# Shaping a nanobody against a Roseobacter Rap1a domain protein

The target is a Rap1a immunity protein domain-containing protein from an unclassified Roseobacter.

Target sequence: MRVFIAATICVISYWTPNLTLSDTVMNARTLLDACTRVDIDWVNFCNGFMQAAHDQAVGLGLICVPSGTTRLELVETFDVLASRLIALEPTLGEEAGMDVAIIVLSDAYPCN

Starting nanobody, numbered sequentially rather than by an antibody scheme: EVQLVESGGGLVQAGGSLRLSCVASGIILEEHVIAWYRQPPGNERDWVATIKRDRTAYADSVKGRFTVSRDNAKNTLYLQMNSLEPEDTATYYCWDDENLIWGQGTLVTVSS

This is the structural model for those sequences.
């Protein structure tokens, strides 16, 4: 049952180029630009975004963040690692910002 | 317990200067995003300035006149306000992004 659903979703995603995430999805390059700013509106936006990414990754069991880690630390971790990742593979800047955030936080805060 | 205490407010003539302080306890200010806000009488609370590590940003209305600095040894944030105008009359608050808390505020009155 689950295999049929997963296979169907993958086939649809794989074969429908018009299902781009670019229309209303913030990409990783744009998210990184927002998260490196200091004016309060962008700080608030980035904090909300990064909190959501963190909470989703915790709920999925993908990250284990030490007690006392601040929101500033999470944002700084994203800024450093996402910058490195995009520098090595520029096309990842066009991927969804949420996906890249979860990936780099999972690398920084492993559960082992 | 996290606490922010503002001080240094008072009555000043237009064109004058004041230096506000925000003393923190229960946190290390350098590890948090901290902001200055102000609330003019009968109006909404407006953003004034933000400090994130050693980077600062300012609202357009105060750029060039106000300067944020931090003394890490005293765990104290400062707002140097120069060339004060009657429109700068407000209660000034510091804000801790991590804990989502305000100080009690300090009143600044600029007379013409």
């Amino acid at each position: 049952m689950r295999v049929f659903i997963a296979a169907t979703i993958c086939v649809i995603s794989y074969w429908t180029p018009n299902l781009t995430l670019s229309d209303t999805v913030m990409n990783a390059r744009t998210l990184l630009d927002a998260c490196t700013r200091v004016d309060i509106d962008w700080v608030n936006f980035c904090n909300g975004f990064m909190q959501a990414a963190h909470d989703q990754a915790v709920g999925l069991g993908l990250i284990c963040v030490p007690s006392g880690t601040t929101r500033l630390e999470l944002v700084e971790t994203f800024d450093v690692l996402a910058s490195r990742l995009i520098a090595l593979e520029p096309t990842l800047g066009e991927e969804a910002g949420m996906d890249v955030a979860i990936i780099v936080l999972s690398d920084a805060y492993p559960c082992n | 317990e996290v606490q922010l205490v503002e001080s240094g407010g008072g009555l000043v003539q237009a064109g004058g200067s004041l230096r506000l302080s925000c003393v923190a306890s229960g946190i290390i200010l350098e590890e948090h995003v901290i902001a200055w806000y102000r609330q003019p009488p009968g109006n909404e609370r407006d953003w004034v300035a933000t400090i994130k590590r050693d980077r600062t940003a300012y609202a357009d209305s105060v750029k060039g006149r106000f300067t944020v600095s931090r003394d890490n040894a005293k765990n104290t944030l400062y707002l140097q306000m120069n060339s004060l105008e009657p429109e700068d009359t407000a209660t000034y608050y510091c804000w801790d992004d991590e804990n989502l808390i305000w100080g009690q505020g300090t009143l600044v009155t600029v007379s013409s």

Every structure and every effect on binding described here is computed, not measured.

## CDR2 against the target's loop and helices

The first mutant, T50Y in the nanobody's CDR2, is predicted to be damaging. Threonine rests against target V38, while tyrosine also reaches I40 and V43 and hydrogen-bonds to the V38 backbone. Binder E31 gains a bond to target T70, but binder K52 and R55 lose theirs to the target backbone, and framework W47 leaves target D39. The ring probably makes room by displacing its neighbours.

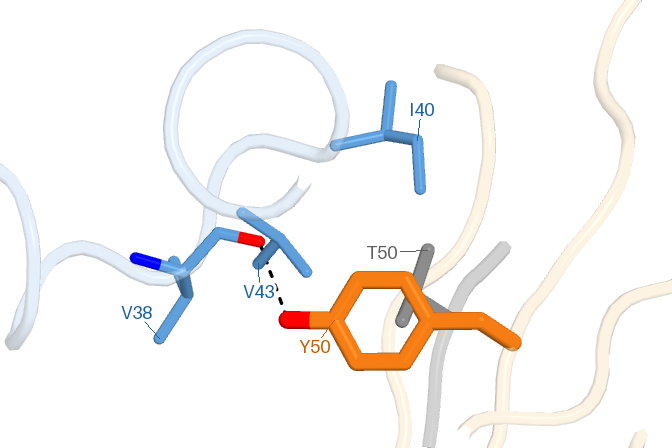
T50Y beside target V38, I40 and V43, with the old side chain in gray, the new one in orange and target residues in blue. The close-ups each come from a single predicted structure, whose polar contacts are dashed; a bond that most other predictions lack is treated as absent in the text.

With K52R, also in CDR2, predicted affinity rises. Arginine keeps lysine's hydrogen bond to the target's C35 backbone and its contact with L72, adding contact with V38 and a salt bridge to D79. Its longer reach and broad charged tip seem to suit this gap between helices. This becomes the working design.

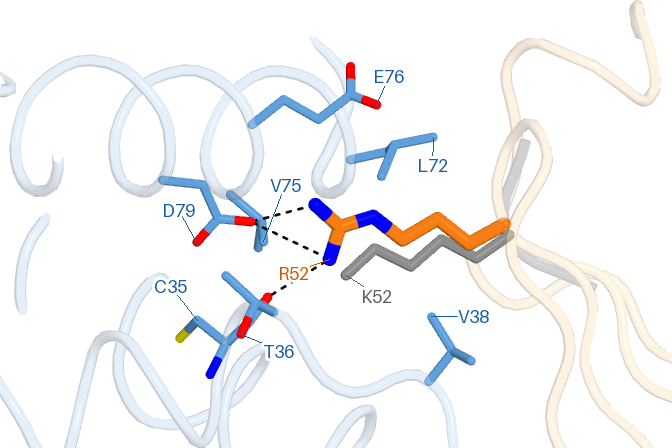
K52R among target C35, V38, L72, E76 and D79.

## CDR3 and CDR2 along the target's R71 helix

E98P, in CDR3, makes the nanobody far less likely to bind, by the model. Glutamate lies against target T70 and forms hydrogen bonds with R71 that involve both residues' backbones. The mutant cannot be placed reliably, perhaps because proline removes the polar side chain and constrains the loop.

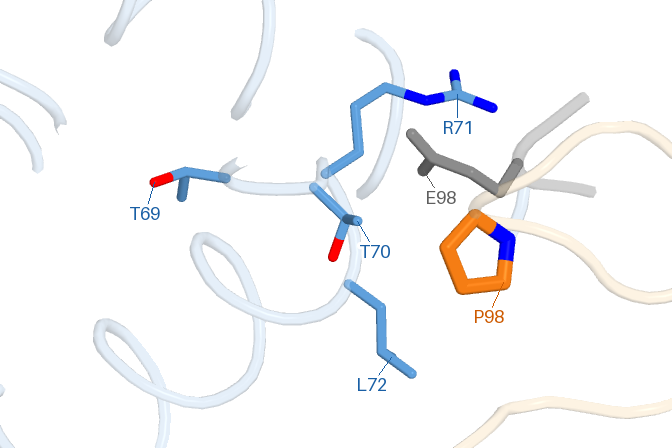
E98P beside target T69, T70, R71 and L72.

Back in CDR2, R52W is predicted to be severely damaging. No dependable complex emerges, but a rigid, neutral indole cannot reproduce arginine's salt bridge to target D79 and may fit poorly between V38 and L72.

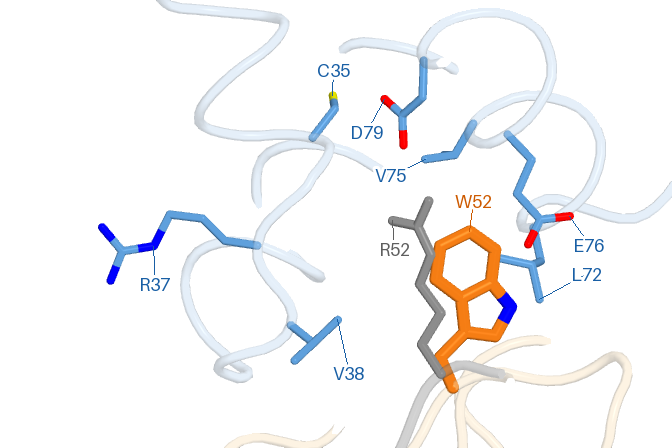
R52W laid onto the earlier design's pose, near target C35, V38, L72 and D79.

Next door, R53V causes a steep fall in predicted affinity. This arginine lies against target E76 and pairs with its charge, which a short hydrocarbon cannot do. That loss is a plausible cause, though the mutant's binding geometry is uncertain.

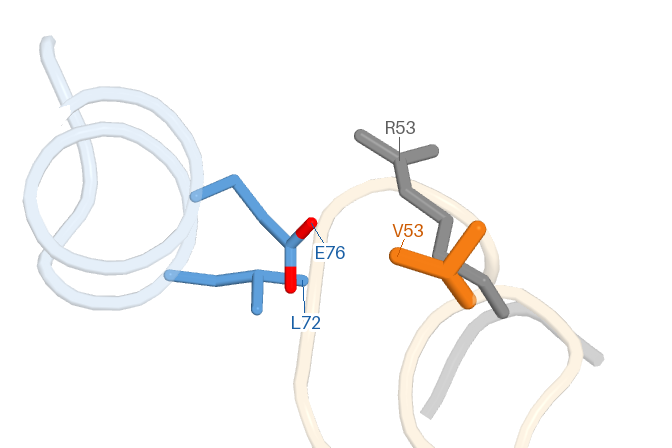
R53V with target L72 and E76.

The modelled interface deteriorates sharply with R52H, leaving no trustworthy arrangement to inspect. Histidine is polar but short and mostly uncharged, so it probably cannot link the target's C35 backbone to D79 as arginine does.

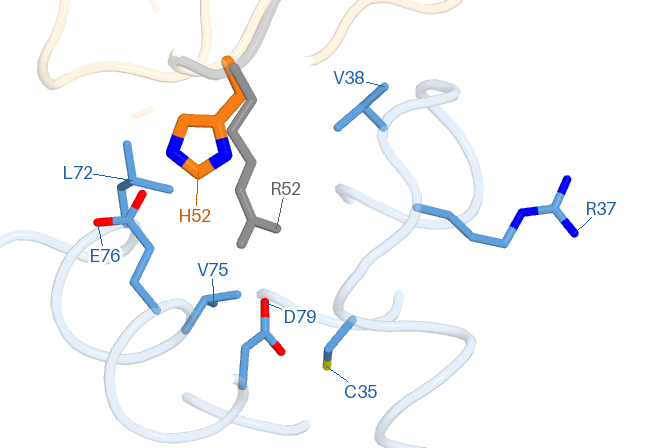
R52H superimposed on the earlier design's pose, with target C35, V38, L72 and D79.

L100E, in CDR3, is predicted to be advantageous. Leucine only grazes target R71, whereas glutamate settles against it and forms a salt bridge. The backbone of binder E98 gives up its hydrogen bond to R71, but the new charge pair apparently outweighs this. The working design now carries K52R/L100E.

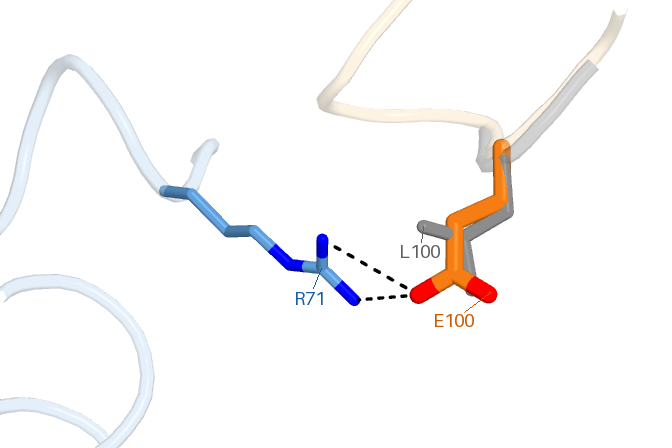
L100E beside target R71.

Predicted affinity falls with D97N in the same loop. In the working design, aspartate hydrogen-bonds to target N47 and holds R71 through both a backbone hydrogen bond and a salt bridge. Asparagine keeps the hydrogen bonds but loses the bridge, and binder E100 no longer lies snugly against R71. New contacts from binder E98 to R71 and binder V33 to target L72 do not compensate, suggesting that the charge at 97 itself matters.

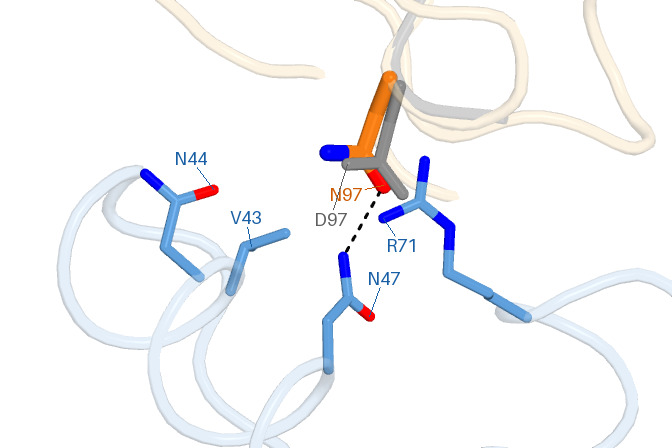
D97N among target V43, N44, N47 and R71.

## The rim at CDR1 and CDR2

The CDR1 substitution E31D is predicted to be tolerated, with essentially no change. Glutamate only brushes target L72, and aspartate is similarly loose beside T70 and L72, so there seems little to gain or lose. The working design keeps E31.

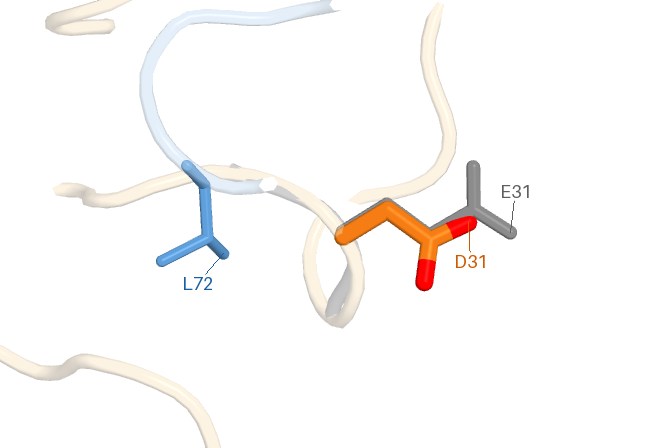
E31D near target L72.

R55A, in CDR2, leaves predicted affinity about where it was. Alanine still touches target V38 but loses arginine's hydrogen bond to the T36 backbone, which therefore appears dispensable. The substitution is not carried forward.

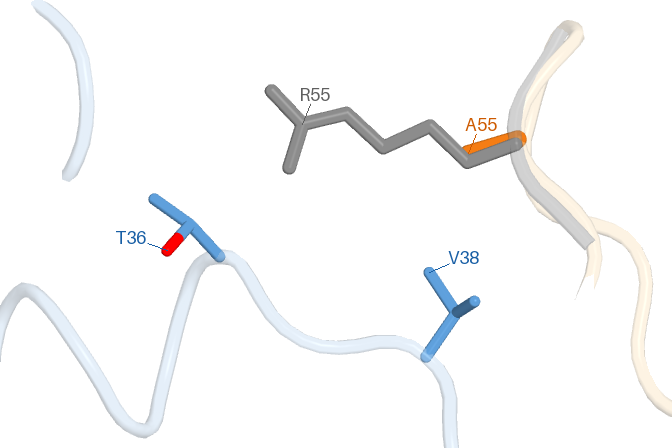
R55A with target T36 and V38.

## Facing the target from V38 to N47

D97I, in CDR3, is predicted to be highly damaging, and the mutant has no reliable placement. Isoleucine offers neither the charge for target R71 nor a polar group for N47. Losing both could explain why it fares worse than asparagine.

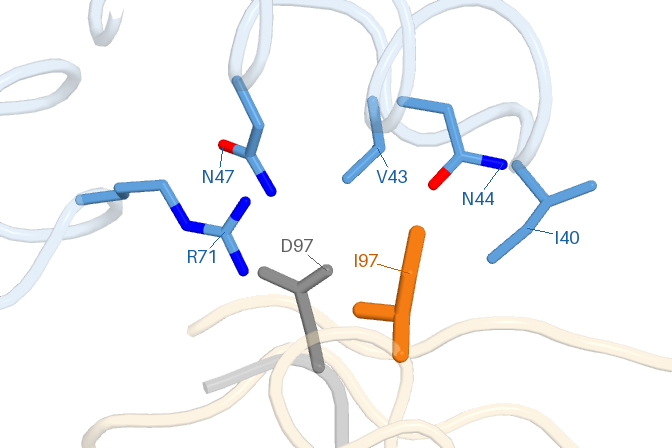
D97I among target I40, V43, N44, N47 and R71.

The CDR2 mutant T50R is much less likely to bind, by the model. Its structure is too uncertain to show what replaces threonine's contact with target V38. Taken with tyrosine, it suggests that this largely hydrophobic spot has little room for a big side chain.

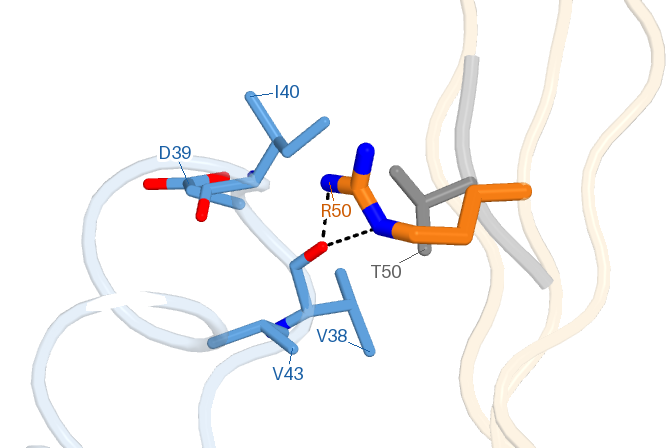
T50R beside target V38, D39, I40 and V43.

With A57T, further along CDR2, the modelled interface deteriorates greatly. Threonine retains alanine's contacts with target V38 and D39 and even hydrogen-bonds to D39, while binder R53 gains contact with target L72. Framework W47, however, loses its contact with D39. Crowding is possible, but these changes do not explain so large a drop.

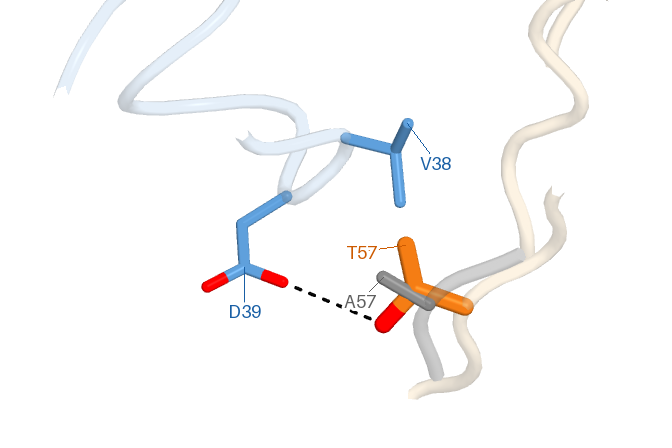
A57T against target V38 and D39.

## CDR2 opposite target E76

R53L lowers predicted affinity. Leucine lies against target L72 and E76 but cannot keep arginine's salt bridge to E76. Binder R52 picks up that partner, while binder E100 loses its close fit against target R71. Hydrophobic contact and a neighbour's charge seem to replace R53 only in part.

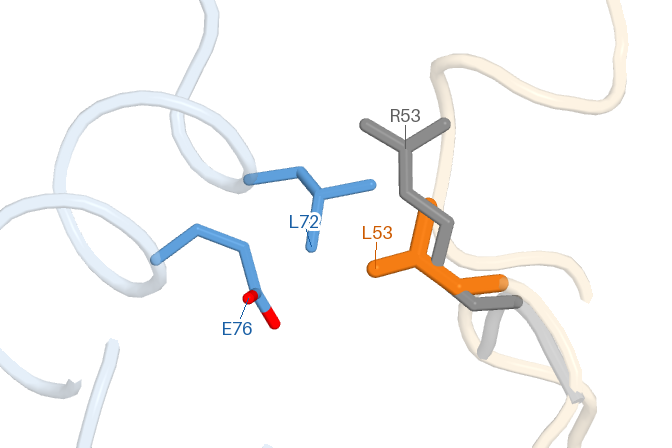
R53L with target L72 and E76.

At the same position, R53W is predicted to be strongly damaging. A hydrogen bond to target E76 replaces the salt bridge. Binder R55 gains contact with target T36 and binder E98 bonds to the target's L72 backbone, but binder R52 and E100 lose their packing against L72 and R71, respectively. The ring may disturb the wider fit as well as removing the charge.

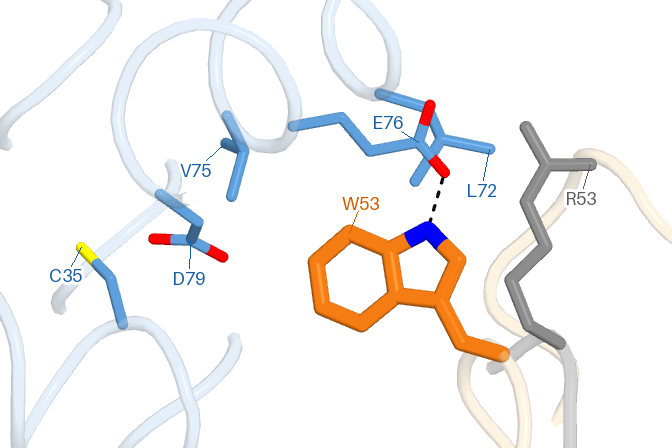
R53W among target C35, L72, V75, E76 and D79.

## The target's loops and the gap between its helices

Predicted affinity drops sharply with A57V in CDR2. Alanine sits against target V38 and D39, and the valine mutant yields no credible complex. Threonine and valine share a branched shape despite their different polarity, so bulk is the likelier problem.

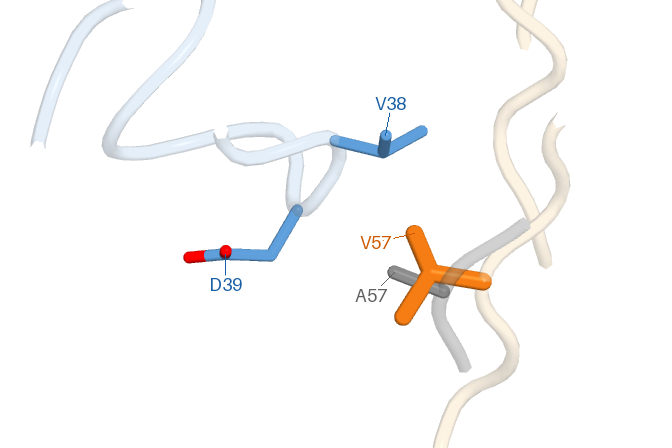
A57V against target V38 and D39.

E98F, in CDR3, leaves the nanobody far less likely to bind, by the model, and its position on the target is unresolved. Phenylalanine lacks proline's backbone restriction yet also fares badly. This suggests that the contacts with target T70 and the R71 backbone depend on a flexible, polar side chain.

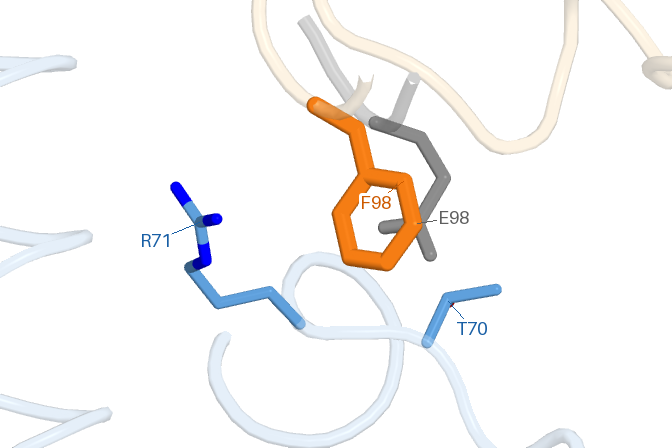
E98F beside target T70 and R71.

In CDR2, R52F is predicted to be very damaging, with no convincing docked structure. A phenyl ring might touch target V38 and L72, but it can neither hydrogen-bond to the C35 backbone nor pair with D79. As with tryptophan and histidine, the likely deficit is a positive charge on a long, flexible arm.

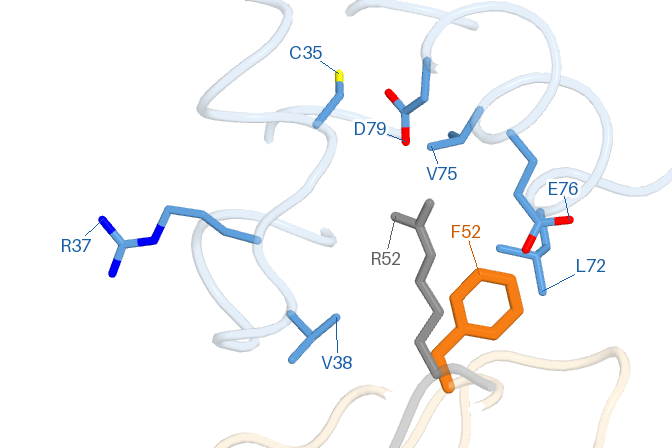
R52F overlaid on the earlier design's pose, near target C35, V38, L72 and D79.

## The whole interface

The best design is K52R/L100E. Its complex is modelled with confidence, and its predicted binding is far better than that of the starting nanobody.

Final sequence: EVQLVESGGGLVQAGGSLRLSCVASGIILEEHVIAWYRQPPGNERDWVATIRRDRTAYADSVKGRFTVSRDNAKNTLYLQMNSLEPEDTATYYCWDDENEIWGQGTLVTVSS

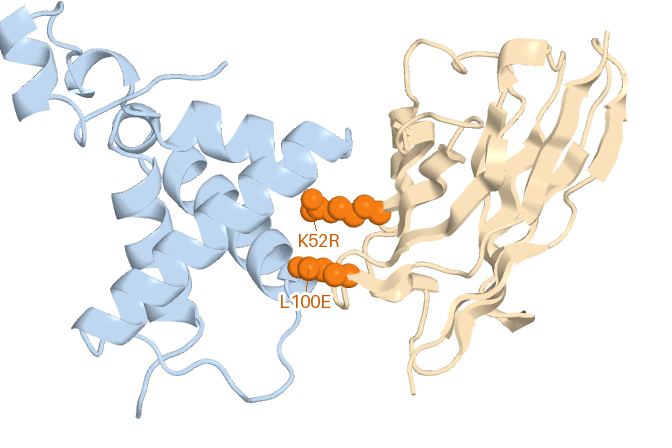
The final complex, with the target in pale blue, the binder in pale orange and the K52R and L100E side chains as orange spheres.

The predictions favor a binder that matches the charges along the target helix bearing R71, E76 and D79. In CDR2, that means arginine at 52 for target D79 and the C35 backbone, and arginine at 53 for E76. In CDR3, it means aspartate at 97 and glutamate at 100 around target R71, with binder D97 also reaching N47 and binder E98 holding T70 and the R71 backbone.

Against the target's stretch from V38 to V43, the predictions favor small side chains, threonine at 50 and alanine at 57. Binder V33 and W47 also make contact there, though neither is varied. Positions 31 and 55 look more forgiving, on the evidence of one substitution each.

The changes to avoid, by the model, are rings at 52, loss of charge at 53 or 97, proline or phenylalanine at 98, and extra bulk at 50 or 57, even when the larger residue adds contacts of its own.